# A nanobody against the PsbP domain protein of Treponema pedis

A tyrosine on one of the target's strands meets the starting nanobody's CDR3 loop through both hydrogen bonds and packing. The target is the PsbP C-terminal domain-containing protein of Treponema pedis, possibly just one domain of it. All structures and binding effects here are computed, not measured.

Target sequence: MKKMFIAVLFCTLFFAAASAQNSCTDKSGNFTFIMPDGWTAVNVSGAQYKLAAGLTIENFTQNISAVREKYSGTLEEYVEEAKKNILNSEILKEEEFGNDYNAEAKKIVFETVYENLLLKQYLYIFKIDNVCFLFTCSCLADEPEEIEDVFDESMKTFHTLHKEM

Starting nanobody: QVQLQESGGGLVQAGGSLRLSCAASGNTSGIVRTGWYRQAPGKERELVAGIYSDGSTDYADSVKGRFTISRDNAKNTVYLQMNSLKPEDTAVYYCAVVREIRNSFLPFSVYWGQGTQVTVSS

Modelled complex:
């Protein structure tokens, strides 16, 4: 029913408005996702990155950064290249991730040290046609495990606005 | 780390003016954008105005022509001049700084001030 109202008419009452409530949309990057509750989209210079910011805890602001890259190889090949950049850190989890829009992704969890803060980073890599979308969700490592559910729920809403070329 | 201190808020009558200040201290290298955001009770935090390292600016439609963002690099301070204030401008105003980190998986860090209350009475 809910999707049918959206699909029936561009002025359907129910879900065009709901999907825009806390959306982070990058039209030039051809993507959108729903940010966690209370998070704010933050502009950065250039179109290469999109950034969403959450709570500040112990002088670190939770954030989701997104970048896109044209890539003709497979998702698995892209992931192996990305893992080479996870230097001096143990990968805590690596698993398949599927979302509400049937996008296949790989999810990688690892820890990073930034300015004497131990961070936990949740990397979600989607491949759509010949483009990879890399989302990095960052928080302090000692935050409750429930933060992963928050990031998962946000990434489940990721989708492209139109077909990639 | 960056520490931000907002000031300049207060109670003002409709049609009045206020000037907000955001002073940055700590590791201020790599700041690529400073912005003012606001949050009214029961609403999401929204962009008001931003200034980039190259001096370019952006504004929410609701404040264009009334608010001006500017920067004093010598003081590491960004200002928001708010003129022709309306009751709808009542909110907590937050300063935010974006630092470029040049890390593959943490390209930016965001820092928020604690906020300053602006109340516009009719």
């Amino acid at each position: 029913m809910k999707k049918m109202f959206i699909a029936v008419l561009f002025c359907t009452l129910f879900f065009a408005a709901a999907s825009a409530q806390n959306s982070c949309t990058d039209k030039s990057g051809n993507f959108t996702f729903i940010m966690p509750d209370g998070w704010t989209a933050v502009n950065v210079s250039g179109a290469q990155y999109k950034l969403a910011a959450g709570l500040t805890i112990e002088n670190f602001t939770q954030n989701i950064s997104a970048v896109r890259e044209k890539y003709s190889g497979t998702l698995e090949e892209y992931v192996e290249e990305a893992k080479k950049n996870i230097l001096n850190s143990e990968i805590l989890k690596e698993e398949e991730f599927g979302n509400d829009y049937n996008a296949e992704a790989k999810k990688i969890v690892f820890e990073t040290v930034y300015e004497n803060l131990l961070l936990k980073q949740y990397l979600y890599i989607f491949k759509i046609d010949n483009v990879c979308f890399l989302f990095t969700c960052s928080c302090l490592a000692d935050e409750p495990e429930e933060i992963e559910d928050v990031f998962d729920e946000s990434m489940k809403t990721f989708h492209t606005l139109h077909k990639e070329m | 780390q960056v520490q931000l201190q907002e000031s300049g808020g207060g109670l003002v009558q409709a049609g009045g003016s206020l000037r907000l200040s955001c002073a940055a201290s700590g590791n201020t290298s790599g700041i690529v954008r400073t912005g003012w955001y606001r949050q009214a009770p029961g609403k999401e935090r929204e962009l008001v105005a931003g200034i980039y390292s190259d001096g370019s600016t952006d504004y929410a439609d609701s404040v264009k022509g009334r608010f001006t963002i500017s920067r004093d690099n010598a003081k590491n301070t960004v200002y928001l001049q708010m003129n022709s204030l309306k009751p709808e401008d009542t909110a907590v105003y937050y300063c935010a700084v974006v630092r470029e980190i040049r890390n593959s998986f943490l390209p930016f860090s965001v820092y928020w001030g604690q906020g300053t209350q602006v109340t516009v009475s009719s």

Numbering runs sequentially along each chain, not by an antibody scheme. The tyrosine is the target's Y114. Every change is made in the binder, on the running best.

## CDR3 along the target's strands

Round 1 makes L106->F in CDR3, where the leucine rests against target F60 and Y114. Relative to the running best, the predicted association is about the same. The ring keeps both partners and adds target L119, while binder F105 shifts its backbone hydrogen bond from target Q121 to T136. Either hydrophobic side chain seems to suit this spot, and the starting design stays.

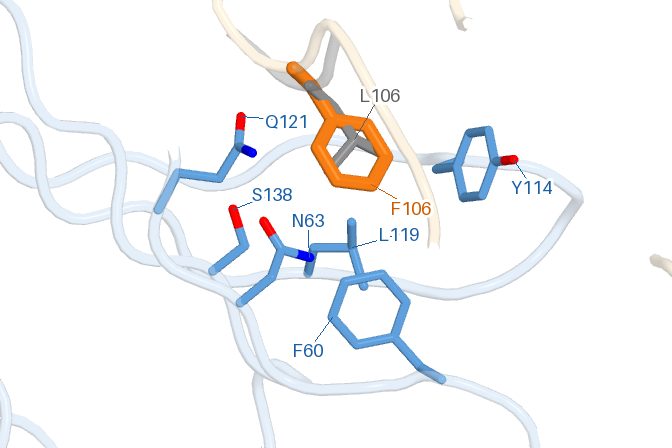
L106->F near target F60, Y114 and L119, with the old side chain gray, the new one orange and the target's residues blue. The close-ups each come from a single predicted structure, whose polar contacts are dashed; the text counts only contacts that most of the models share.

Round 2 makes V98->N in CDR3, where the valine only grazes target V42, N43, V44 and L51. The model suggests this leaves the binder holding the target far less tightly. It cannot place the variant reliably, and the change is dropped. A polar amide may be a poor fit beside these mostly nonpolar residues.

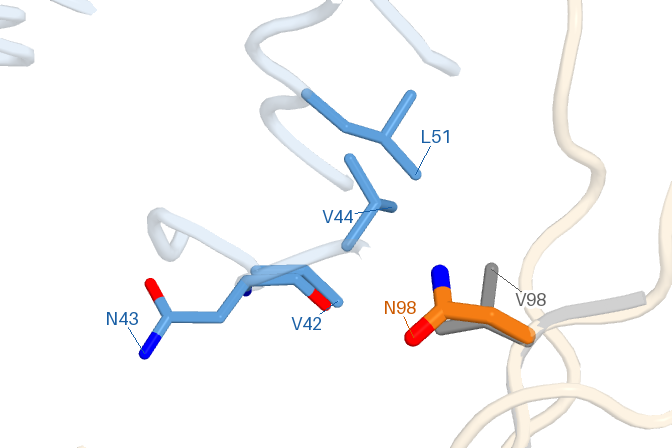
V98->N laid onto the earlier pose, beside target V42, N43, V44 and L51.

Round 3 combines F105->P and V110->A in CDR3. Binder F105 lies against target N85, I86, F110 and L123, with a backbone hydrogen bond to Q121. Binder V110 sits on target L51, A53 and T61, its backbone bonded to T61. The prediction suggests much poorer binding. No dependable pose emerges, and the pair is discarded. Both changes shrink hydrophobic side chains, and proline lacks a backbone NH, so either could be responsible.

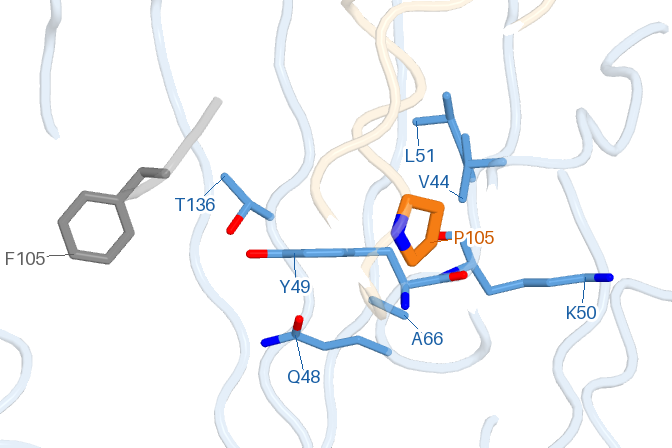
F105->P laid onto the earlier pose, with target V44, Y49, L51 and T136 among the residues drawn.

Round 4 makes F108->G, at a CDR3 ring that covers target V44, Y49 and L51. With glycine introduced, the predicted affinity falls sharply. The binder's position becomes uncertain, and F108 stays. Glycine probably both uncovers a hydrophobic patch and loosens the loop.

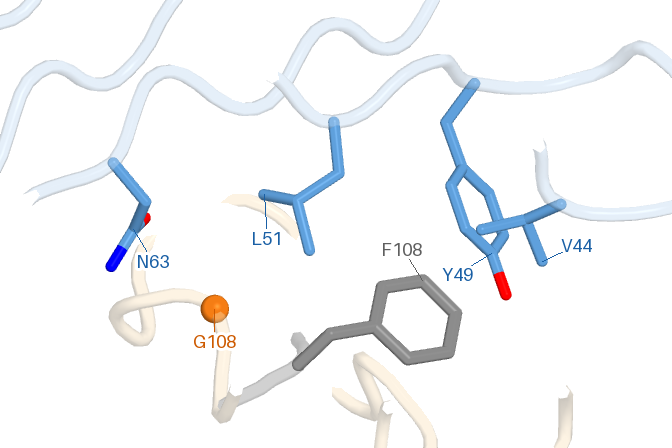
F108->G with target V44, Y49, L51 and N63.

Round 5 makes V110->H on its own, at the valine seated on target L51, A53 and T61. Relative to the running best, the computed association is far weaker. The model finds no convincing pose, so the valine remains. A larger, polar ring may not fit where the binder's backbone comes close enough to bond to the target's T61.

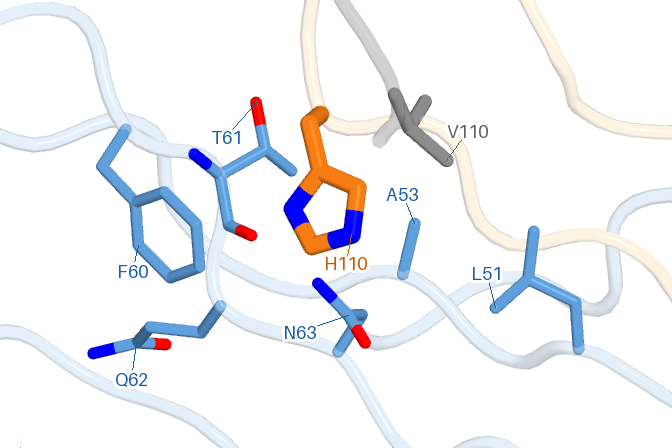
V110->H laid onto the earlier pose, near target L51, A53, F60 and T61.

## CDR3 around Y114 and N85

Round 6 makes S109->N, at a CDR3 serine that just brushes target Y114. The change is expected to leave the binder binding less tightly. The asparagine meets target F60, but binder F108 loses target L51 and binder Q1 loses its backbone hydrogen bond to target E115. An amide may sit awkwardly among these aromatic rings, and it is not kept.

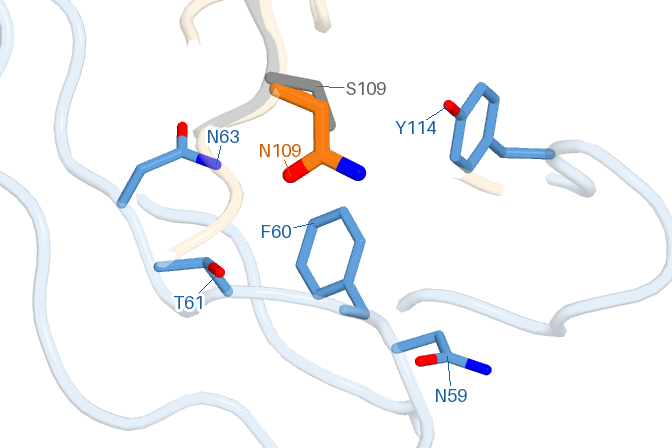
S109->N near target F60, T61 and Y114.

Round 7 pairs S104->P with L106->F. The CDR3 serine has only slight contact with target N85, and the leucine touches target F60 and Y114. Modelling suggests better binding, and both changes enter the running best. P104 settles against the target's helical N85, F106 adds target L119 and S138, and binder F105 gains target A82, L134 and a backbone hydrogen bond to T136 in place of Q121. Since L106->F alone made little difference, the proline probably matters, by itself or together with the ring, perhaps by stiffening the loop.

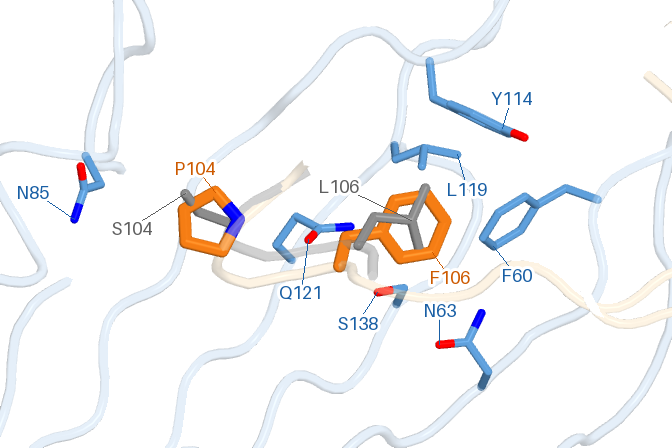
S104->P and L106->F with target F60, N85, Y114, L119 and S138.

Round 8 combines I101->M and F105->R in CDR3. I101 leans on target Y114, while F105 now fills a pocket lined by target A82, N85, I86, F110, L123, L134 and T136. With both introduced, the computed affinity drops steeply, and neither is kept. M101 still touches Y114. R105 hydrogen-bonds to target S89 and the backbone of N85 and L87, but gives up A82, L123 and L134. Polar bonds probably cannot repay the lost hydrophobic packing, though the methionine's share is unknown.

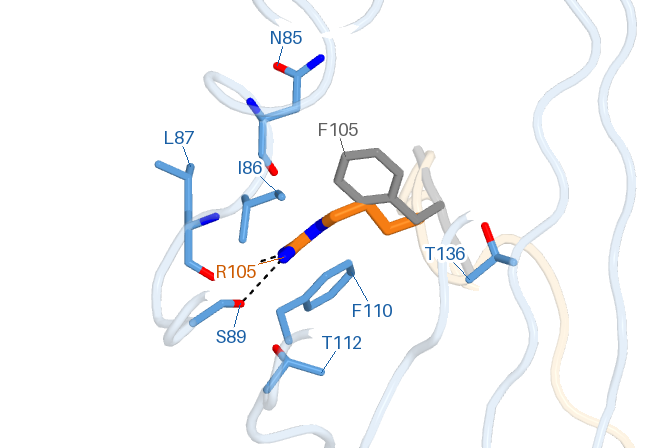
F105->R with target N85, I86, L87, S89, F110 and T136.

Round 9 makes F105->K and F108->A, replacing the ring in that pocket and the ring on target V44, Y49 and L51. Relative to the running best, the predicted association weakens greatly, and the pair is set aside. K105 only skims target N85 and T136. A108 keeps target L51 and forms a backbone hydrogen bond to N63, but leaves V44 and Y49. Stripping two hydrophobic patches at once is the likely cost.

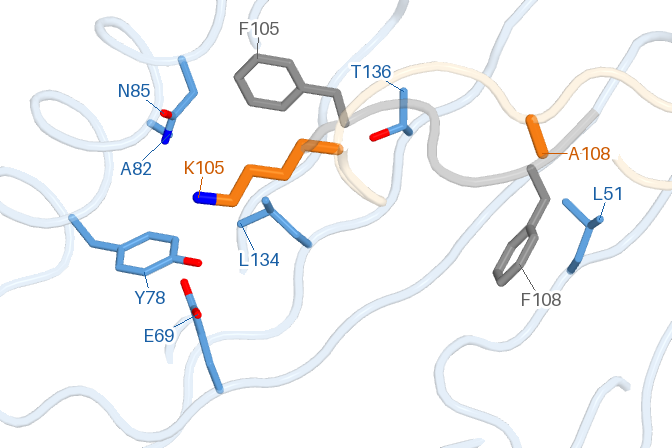
F105->K and F108->A with target L51, A82, N85, L134 and T136.

## The N43 loop and the neighbouring strands

Round 10 combines R33->M in CDR1 with V98->E in CDR3. R33 lies against target N43 and hydrogen-bonds to its backbone, while V98 lightly touches target V42, N43, V44 and L51. The pair is predicted to leave the binder binding far less tightly. It yields no reliable pose and is dropped. A charge at 98 would fit the explanation offered for asparagine, but the effect of M33 cannot be separated out.

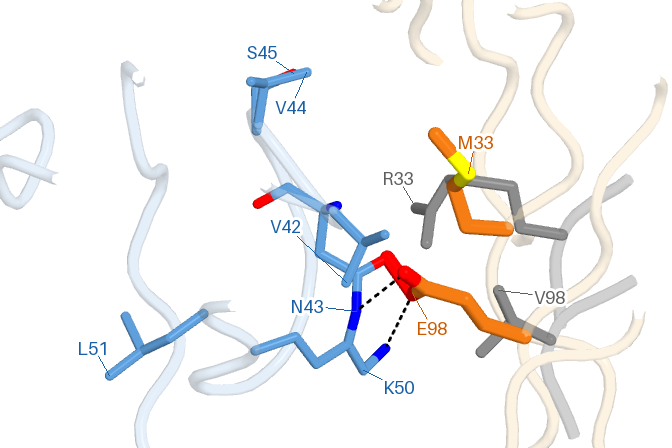
R33->M and V98->E laid onto the earlier pose, near target V42, N43, V44 and L51.

Round 11 makes F105->P and V110->L, changing the pocket ring, whose backbone bonds to target S65 and T136, and the valine on target L51, A53 and T61. Modelling points to much poorer binding. The complex has no trustworthy pose, and the running best stands. Proline may disrupt the backbone bonding or leucine may crowd the valine's seat, and this pair cannot tell us which.

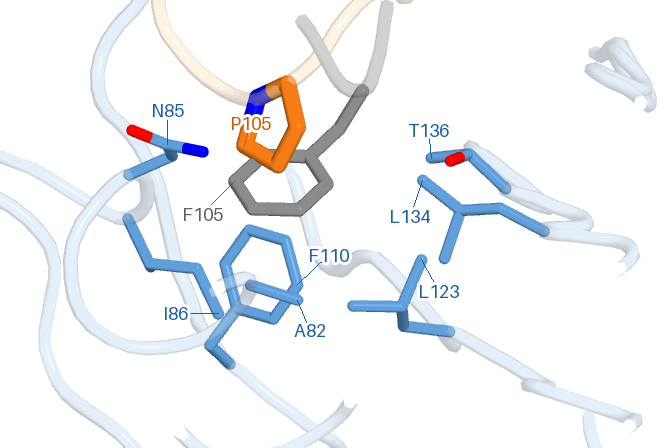
F105->P with target A82, I86, F110, L123, L134 and T136.

## Y114 and the helix-lined pocket

Round 12 makes S109->L, at a serine that by now both touches and hydrogen-bonds to target Y114. With leucine introduced, the predicted affinity rises, and the change is carried forward. L109 lies against Y114 without the hydrogen bond. Binder F106 gains target Q121 and binder P107 gains V67, although P104 slips off target N85. Taken with the asparagine result, this suggests that the aromatic surface prefers a nonpolar neighbour.

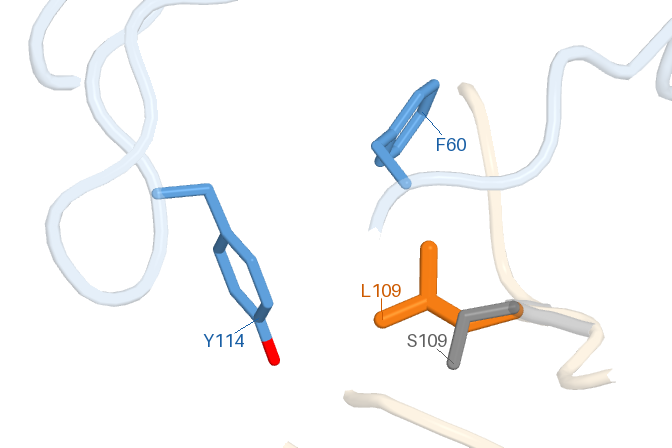
S109->L with target F60 and Y114.

Round 13 pairs R33->A with F105->V. R33 still holds target N43, and F105 contacts target A82, N85, I86, L123, L134 and T136. Relative to the running best, the modelled association strengthens, and both changes are adopted. V105 keeps nearly all the ring's partners and the backbone hydrogen bond to T136. A33 hardly reaches target N43, but binder Y37 now bonds to that residue's backbone and binder Y52 rests against it. The pocket seems to need hydrophobicity more than a ring, and alanine may make room near N43, but neither change can take the credit alone.

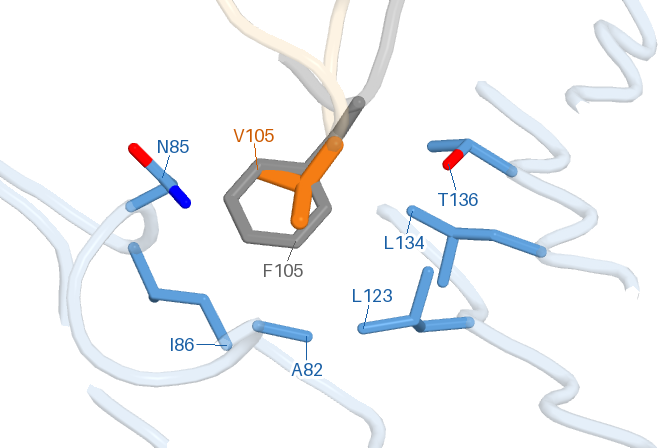
F105->V with target A82, N85, I86, L123, L134 and T136.

Round 14 makes F106->Y, where the ring touches target Y114, L119 and Q121. The change is expected to leave the binder binding less tightly, so F106 stays. Y106 keeps Q121 and reaches target T136 but loses Y114 and L119, and binder L109 loses target F60. The hydroxyl probably displaces the ring from a nonpolar site that accepts leucine and phenylalanine.

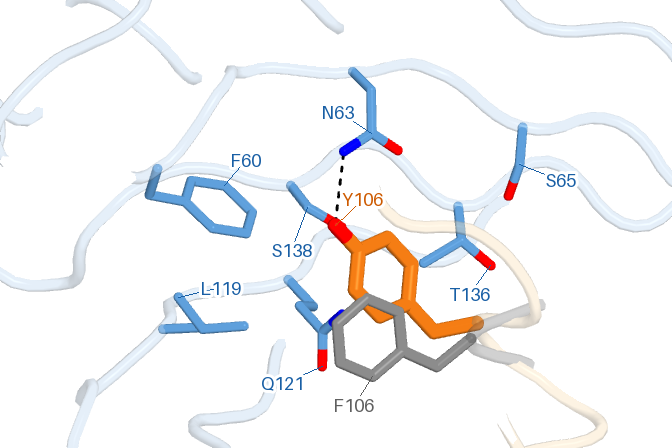
F106->Y with target F60, L119, Q121, T136 and S138.

Round 15 combines E100->P and F108->T in CDR3. E100 only grazes target Y49, while F108 spans target V44, Y49 and L51. The prediction suggests far poorer binding, and neither change is kept. P100 makes no lasting target contact. T108, like the earlier alanine, keeps L51 and bonds through its backbone to target N63 but abandons V44 and Y49. Threonine is probably too small for the patch, though proline may also distort the loop.

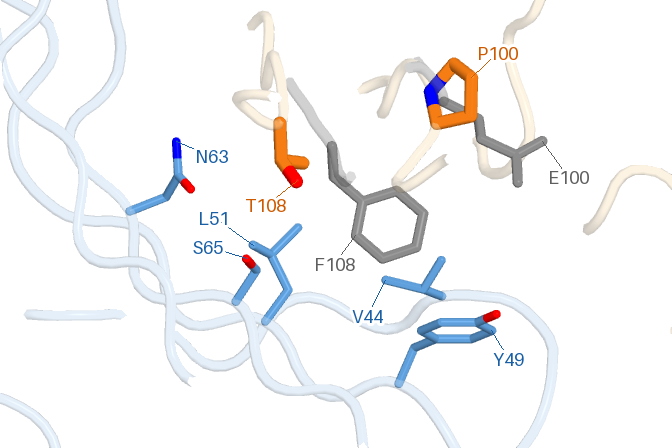
E100->P and F108->T with target V44, Y49, L51, N63 and S65.

## What the target asks of a binder

The best design overall comes from round 13 and carries R33->A, S104->P, F105->V, L106->F and S109->L. It is predicted to bind far better than the start, with a confidently modelled interface.

Final nanobody: QVQLQESGGGLVQAGGSLRLSCAASGNTSGIVATGWYRQAPGKERELVAGIYSDGSTDYADSVKGRFTISRDNAKNTVYLQMNSLKPEDTAVYYCAVVREIRNPVFPFLVYWGQGTQVTVSS

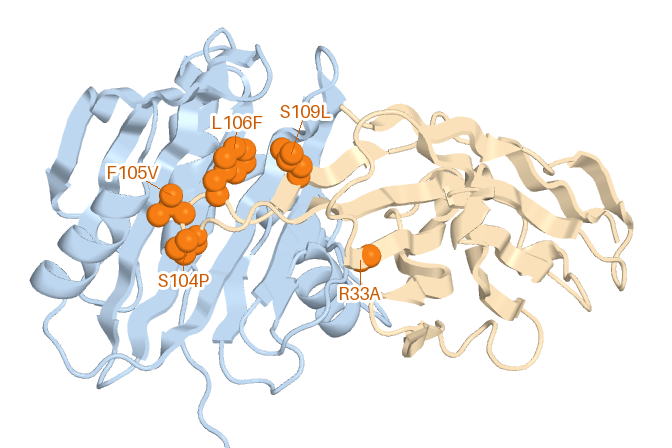
The whole final complex, with the target pale blue, the binder pale orange and the side chains that differ from the start as orange spheres.

The predictions favor a largely hydrophobic CDR3 laid across the target's strands. Binder 105 needs a nonpolar side chain, valine or phenylalanine, in the pocket of target A82, I86, L123 and L134, with its backbone free to bond to T136. Proline at 104 suits the neighbouring target N85. Around target Y114, they favor phenylalanine or leucine at binder 106 and leucine at 109. Binder F108 is best kept over target V44, Y49 and L51, as is binder V110 on target L51, A53 and T61, and binder V98 beside target V44 and L51.

At the edges, binder R99 keeps its hydrogen bond to target Y114 and its salt bridge with E115, though no round tests it. Binder Y37 and Y52 engage target N43, and arginine at 33 appears dispensable.

The predictions argue against asparagine at binder 98 or 109, tyrosine at 106, glycine at 108 and histidine at 110. Charge at 98 or 105, proline at 105, alanine or threonine at 108, and alanine or leucine at 110 also look unfavorable, though each was tried only alongside another change.